A site built mostly from loops offered a binder an awkward mixture: proline rings and aromatic side chains to cover, exposed backbone groups needing hydrogen-bond partners, and flexible lysines and arginines among them. It belonged to a bacterial protein containing an H-NS-like C-terminal DNA-binding domain.

Target sequence: MLVPLTSEKRPKGEPVYRDPDNPFNTWTGIGKRPAWLTAKLDAGISLEAMKMQGVANPREHRPAKYRDPRNAENTWSGTGRRPTWLKELLDSGLSLDDLKI

Starting sequence of the 83-residue minibinder: LKINRKEISYDEYEDLVMRLHNKQAYYYYLRNNGAKGFSKKEIRQFIRNGKEAEEIVLQLRPVFIKKNGEEAFDEIMDMKFKQ

Predicted complex (target, then binder):
Amino acid sequence: MLVPLTSEKRPKGEPVYRDPDNPFNTWTGIGKRPAWLTAKLDAGISLEAMKMQGVANPREHRPAKYRDPRNAENTWSGTGRRPTWLKELLDSGLSLDDLKI
Amino acid sequence: LKINRKEISYDEYEDLVMRLHNKQAYYYYLRNNGAKGFSKKEIRQFIRNGKEAEEIVLQLRPVFIKKNGEEAFDEIMDMKFKQ
């Protein structure tokens, strides 16, 4: 049965890949590749380049909330231990609001 | 939205279901984690598009089953929603 949009029962998986040209095009990595993804691959964009940041573990449902402006690969979900890059930027006078995605 | 089709192939229906599944997964992601700088208007449009995708799948379900059989429908749903 289909999972309704307002149901507490969650669809299988979380979005793993996102279209760089349309942020509402995503793919969970489960099942058939969507047409937008095939088109991006054909255009030479690697699958790795389209990964949403921080989804390395399927069990982790904590998307990045903050990003290092000096290195986009450095992200933090807002939970757990604060990364060193974040502590450095806060010490320099930036706020968490300045770093929000 | 009114759909009058008399038949639909396995591949086309599978594509519609996968599109819906990806939208639903993203909807729950955004609801639980916040919408990454999207405007309220953009979010409303995304939700509307998801409800339309759901309506399409629901209206075509009996059309699909009539042509392809209930076992084929169960196969698509099992592959996409099995835990």

Nothing was measured at the bench; every structure was computed, and every outcome was a judgment of the predicted interface. Each variant was made from the best design so far, called the reference, and compared with it. In the starting model, the binder's first helix supplied most of the contacts, while its second helix and the preceding loop gathered around target F24.

A25->L, in the first helix, scored below the reference. The alanine had sat just within reach of target P11, G13, P15 and T28, and with leucine the binder could not be placed reliably. The space was probably too shallow for so large a side chain.

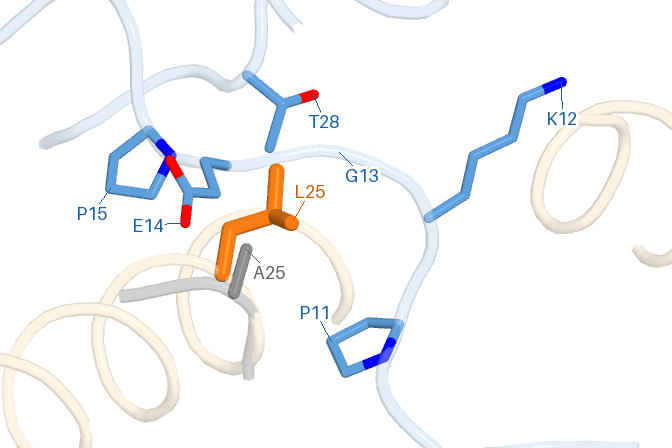
A25->L laid onto the reference pose near target P11, G13, P15 and T28, with the old side chain gray, the new one orange and target residues blue. These views use one predicted model apiece and draw its polar contacts as dashes; the text follows the consensus of the predictions, so the two can differ.

The calculation disfavored N33->Y, farther along the same helix. The asparagine had made no consistent contact with the target, and the tyrosine variant gave no dependable model of the complex, so the contacts left this result unexplained.

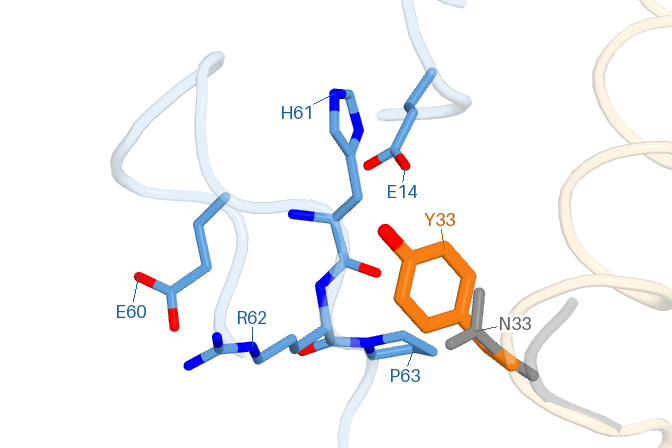
N33->Y laid onto the reference pose, with target E14, E60, H61 and R62.

A25->T scored about level with the reference and was not kept. Threonine rested against target P11, G13 and T28, which alanine had only grazed, but the salt bridge from binder D15 to target K32 disappeared. The position seemed to have room for a modest increase in size, though with no net benefit.

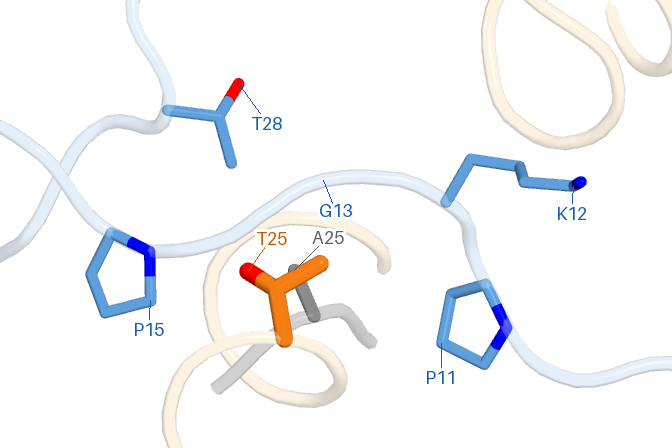
A25->T among target P11, G13, P15 and T28.

Together, A25->G and L30->V were expected to hurt. Binder A25 had lightly touched the target around P11 and P15, and binder L30 had brushed target F24; after both were trimmed, the binder's placement became uncertain. Glycine and valine both suit a helix less well than the residues they replaced, so either could have been responsible.

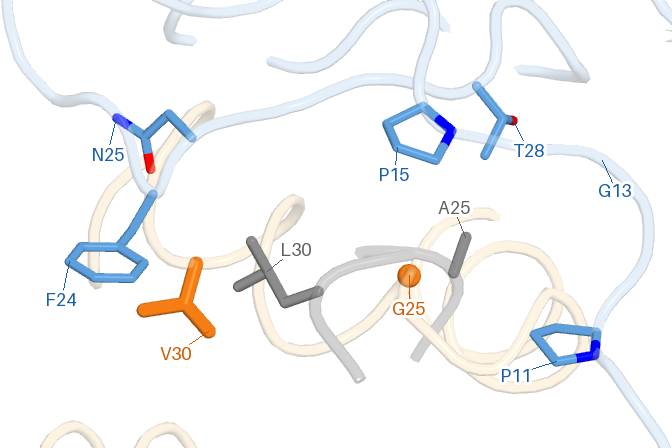
A25->G and L30->V laid onto the reference pose, with target P11, P15, F24 and T28.

R19->E with Y26->M scored above the reference. Position 19 had no lasting target contact as either residue. At position 26, tyrosine had lain against target P15, F24 and T26 and hydrogen-bonded to the backbone of P23, whereas methionine kept only P15 and T26. Meanwhile binder L30 settled onto target F24, and binder Y29 reached target E14 and V55.

A flexible nonpolar side chain may have let its neighbors fit more closely, and the glutamate may have suited a basic site from a distance, but neither mutation was tested alone. Both were carried forward in the new reference.

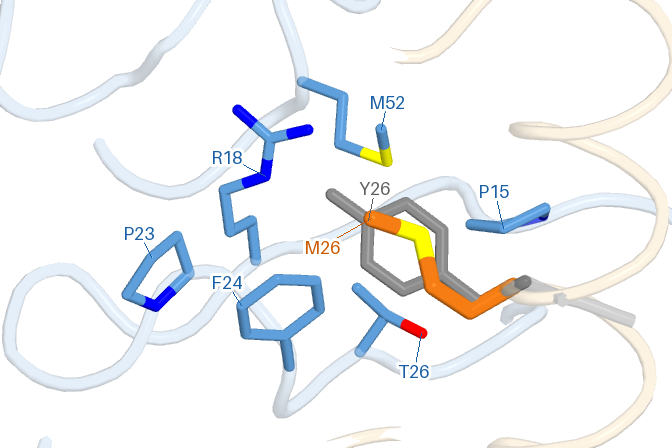
Y26->M with the old binder laid onto the new pose, beside target P15, P23, F24 and T26.

The pairing of F38->R and E54->W was strongly disfavored by the calculation. From its loop, binder F38 had covered target P23, F24, A56 and N57, while E54 in the second helix had touched target V3 and hydrogen-bonded to its backbone. No trustworthy pose remained. Putting a charge on a largely nonpolar patch and exchanging a hydrogen-bond acceptor for a bulky ring were both plausible causes.

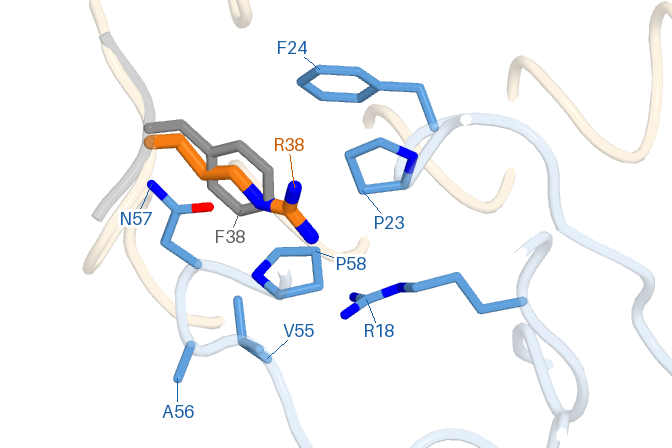
F38->R laid onto the reference pose, with target P23, F24, A56 and N57.

N22->M, in the first helix, scored far below the reference. Asparagine had fitted against target T26 and W27 while hydrogen-bonding to the backbone of T28, and the methionine variant could not be positioned with confidence. Methionine has no amide to offer, which suggested that this stretch of target backbone needed a polar partner.

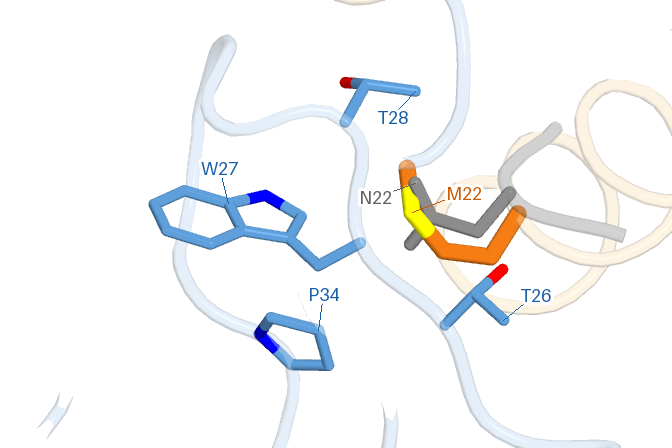
N22->M beside target T26, W27, T28 and P34.

L20->P was expected to hurt badly. Leucine had leaned on target L5, and with proline the model found no convincing arrangement. Because proline lacks the backbone hydrogen that a helix relies on, it probably distorted the binder's main contact helix as well as removing that contact.

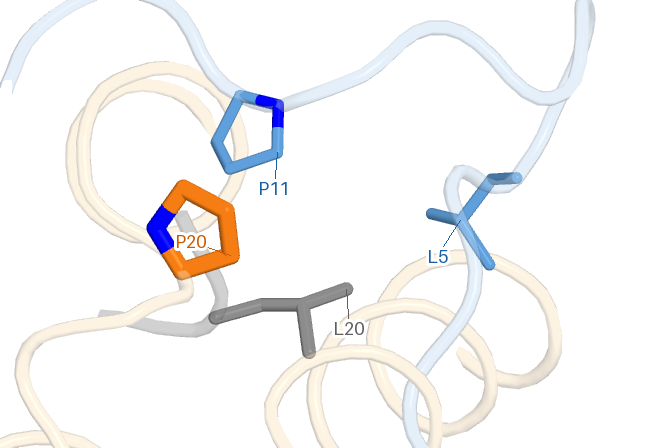
L20->P laid onto the reference pose, near target L5 and P11.

Combining H21->Q with K82->Y made no appreciable difference, and the reference stayed. Binder H21 had contacted target P11 and T28 and hydrogen-bonded to the backbone of K12, while K82, in the binder's tail, had skimmed target K12 and I30. Neither replacement held a steady contact. The pose shifted, bringing binder M26 onto target F24 but taking binder Q24 off target P11 and binder Y29 off target E14 and V55. The contacts did not explain why these losses cost so little.

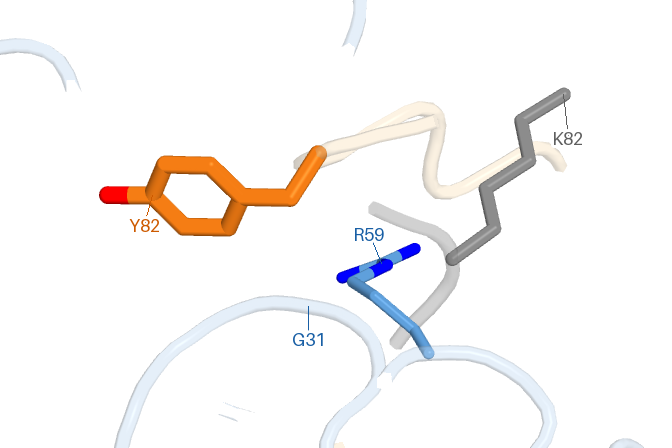
K82->Y with the old binder laid onto the new pose, showing target G31 and R59.

The calculation heavily disfavored N22->Y. In place of the asparagine's fit against target T26 and W27 and its hydrogen bond to the T28 backbone, there was again no reliable pose. Tyrosine can form hydrogen bonds, but much farther from the helix. Together with the methionine result, this pointed to a need for a side chain both short and polar.

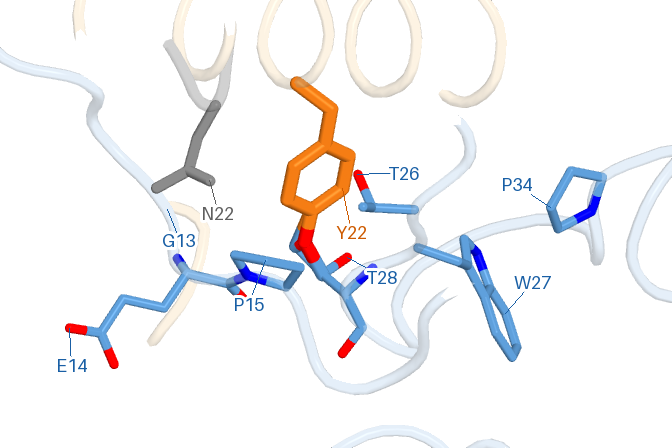
N22->Y with target P15, T26, W27 and T28.

K80->Y, in the third helix, was expected to help greatly. Lysine had only grazed target K12. Tyrosine lay against target I30 and G31 and hydrogen-bonded to the backbone of K32, while its own backbone paired with that of target K12. As the pose shifted, binder D11 gained a salt bridge and a backbone hydrogen bond to target K32, and binder A25 closed onto target P15. Contacts from binder Y29 to target E14 and V55, and from binder F38 to target N57, were given up.

Tyrosine plausibly suited this loop because a flat ring can lie close over glycine while its hydroxyl reaches exposed backbone. Removing a positive charge near the target's lysines may also have contributed. This variant became the reference.

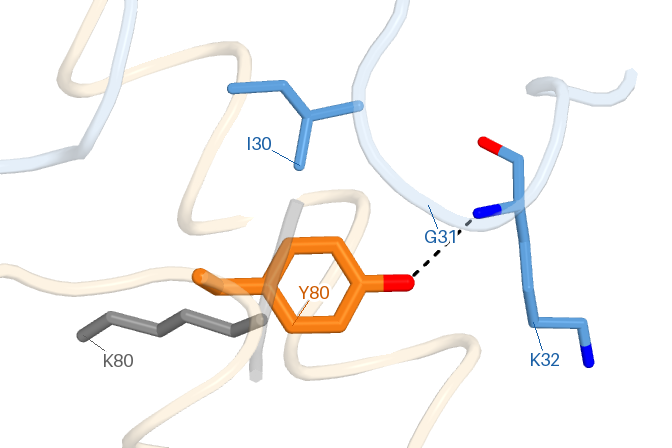
K80->Y with the old binder laid onto the new pose, beside target I30, G31 and K32.

With K82->E, the design scored below the reference. Both residues lay against target K12 and made a backbone-to-backbone hydrogen bond with target R10, so the direct contacts offered no explanation, and an acid might have seemed well matched to those basic neighbors. The cost may have come from a shift in pose. Binder A25, L30 and F38 left target P15, F24 and P23, respectively, although new contacts formed, including binder Q45 on target F24.

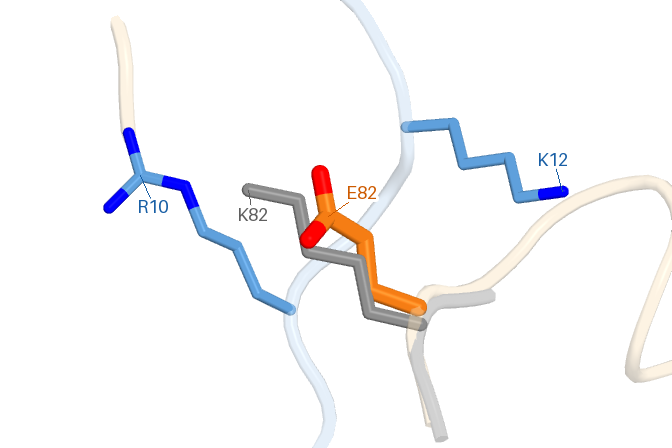
K82->E with the old binder laid onto the new pose, next to target R10 and K12.

L30->I plus K36->R was disfavored by the calculation. Leucine had rested on target F24, a contact that isoleucine failed to keep, and the loop arginine only brushed target R62 where lysine had held no contact. Binder I43 also came off target F24, and binder F38 off target P23. Looser packing around this nonpolar patch was a likely cause, though the effects of the two mutations could not be separated.

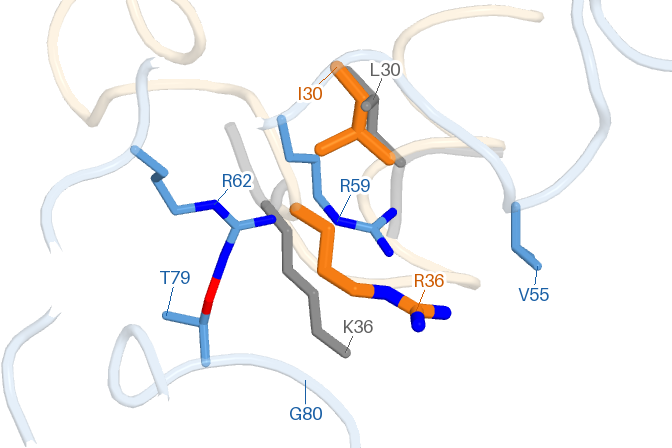
K36->R and L30->I with the old binder laid onto the new pose, showing target V55, R59 and R62.

A variant carrying M18->Y and L30->W scored far below the reference. Binder M18, in the first helix, had nestled against target K32 and P34. Tyrosine instead met target W27, G31 and K32 and hydrogen-bonded to the K32 backbone, while tryptophan retained the leucine's contact with target F24. However, binder D11 lost its salt bridge and hydrogen bond to target K32, and binder E14 no longer touched that lysine. The new contacts apparently did not make up for those losses.

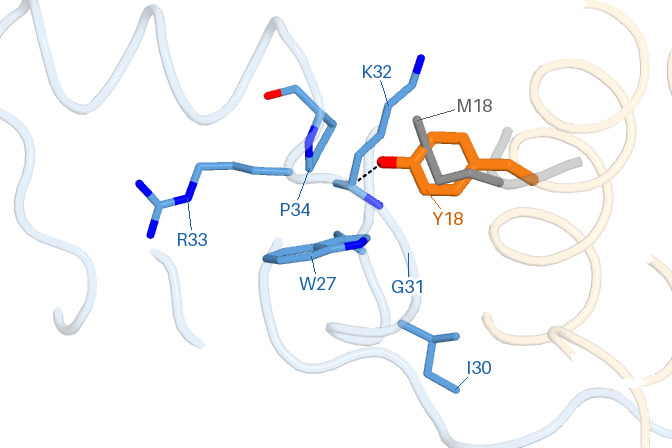
M18->Y among target W27, G31, K32 and P34.

M18->D and F46->Y were jointly expected to hurt a great deal. The short aspartate barely reached target I30, G31 and K32, giving up methionine's packing on K32 and P34. In the second helix, tyrosine kept phenylalanine's contact with target F24, added one with P23, and hydrogen-bonded to target R18 and the P23 backbone. The pose moved, and binder D11 and E14 again released target K32. Any benefit from the tyrosine could have been masked by its partner.

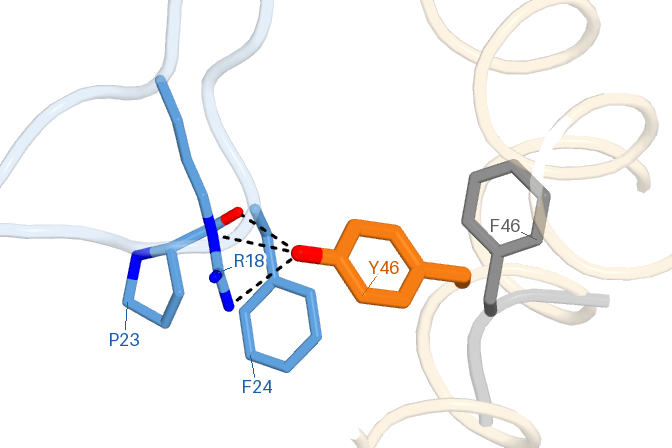
F46->Y beside target R18, P23 and F24.

On its own, M18->E was strongly disfavored. Glutamate touched target K32 and hydrogen-bonded to its backbone, but lacked methionine's contact with target P34. The binder shifted, and its D11 and E14 lost the same interactions with target K32. This isolated position 18 and suggested that methionine's nonpolar fit helped hold the lysine where the binder's existing acids could engage it.

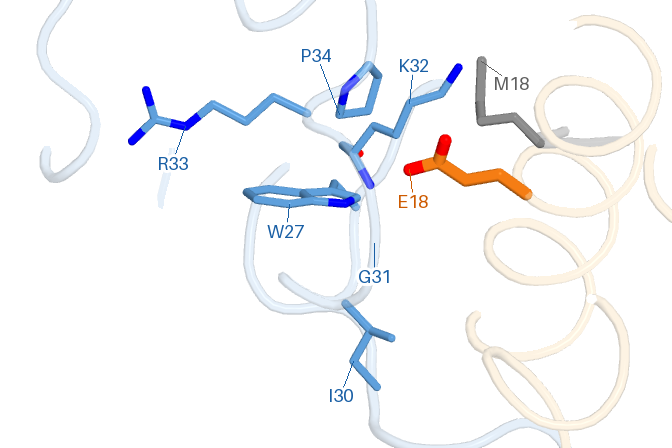
M18->E with target W27, G31, K32 and P34.

M18->Y with Y28->W also scored far below the reference. At position 28, tryptophan covered target R10 and P11 as tyrosine had. At position 18, tyrosine again traded target P34 for W27, G31 and a hydrogen bond to the K32 backbone, and in the shifted pose binder D11 and E14 parted from target K32. That loss accompanied every replacement of M18, making M18->Y the likelier cause here.

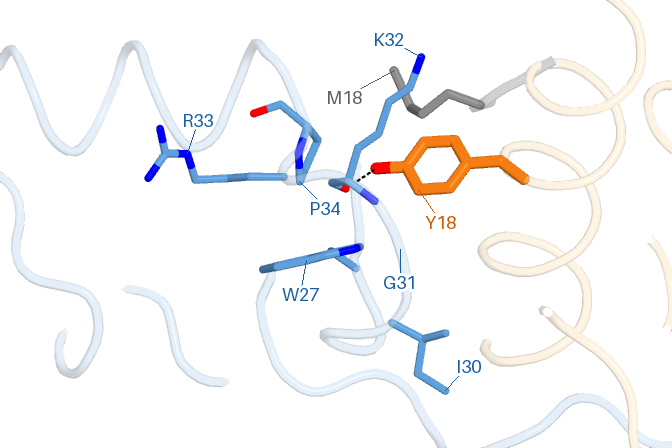
M18->Y in the variant also carrying Y28->W, with target W27, G31, K32 and P34.

The best design overall carried R19->E, Y26->M and K80->Y. It scored far above the start, and its interface was predicted with confidence.

Its sequence: LKINRKEISYDEYEDLVMELHNKQAMYYYLRNNGAKGFSKKEIRQFIRNGKEAEEIVLQLRPVFIKKNGEEAFDEIMDMYFKQ

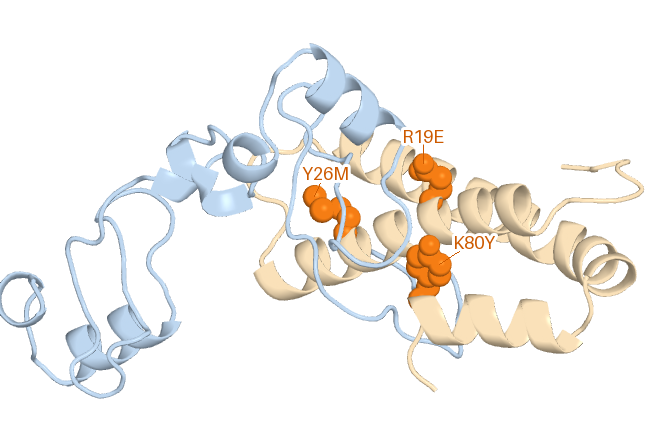
The whole final complex, with the target pale blue, the binder pale orange and the side chains that differ from the start as orange spheres.

Taken together, the predictions favored a first helix closely fitted to the target's loops. It carried a flexible, nonpolar M18 against target K32 and P34, acidic D11 and D15 paired with that lysine, and the short amide of N22 bonded to the backbone of target T28. Position 25 suited a small residue, alanine or threonine, beside target P11, and M26 was favored in company with E19. Nonpolar binder residues L30, F38, I43 and F46 surrounded target F24. The clearest single gain came from tyrosine at position 80, which combined packing on target I30 and G31 with hydrogen bonds to the target backbone.

The predictions went against acidic or aromatic replacements for binder M18, larger side chains at 22, leucine at 25, proline within the first helix, tyrosine at 33 and glutamate at 82. Changes to binder L30 and F38 were also disfavored, though only ever tested in pairs. Above all, the predictions favored adding contacts while keeping those already made with target K32 and F24.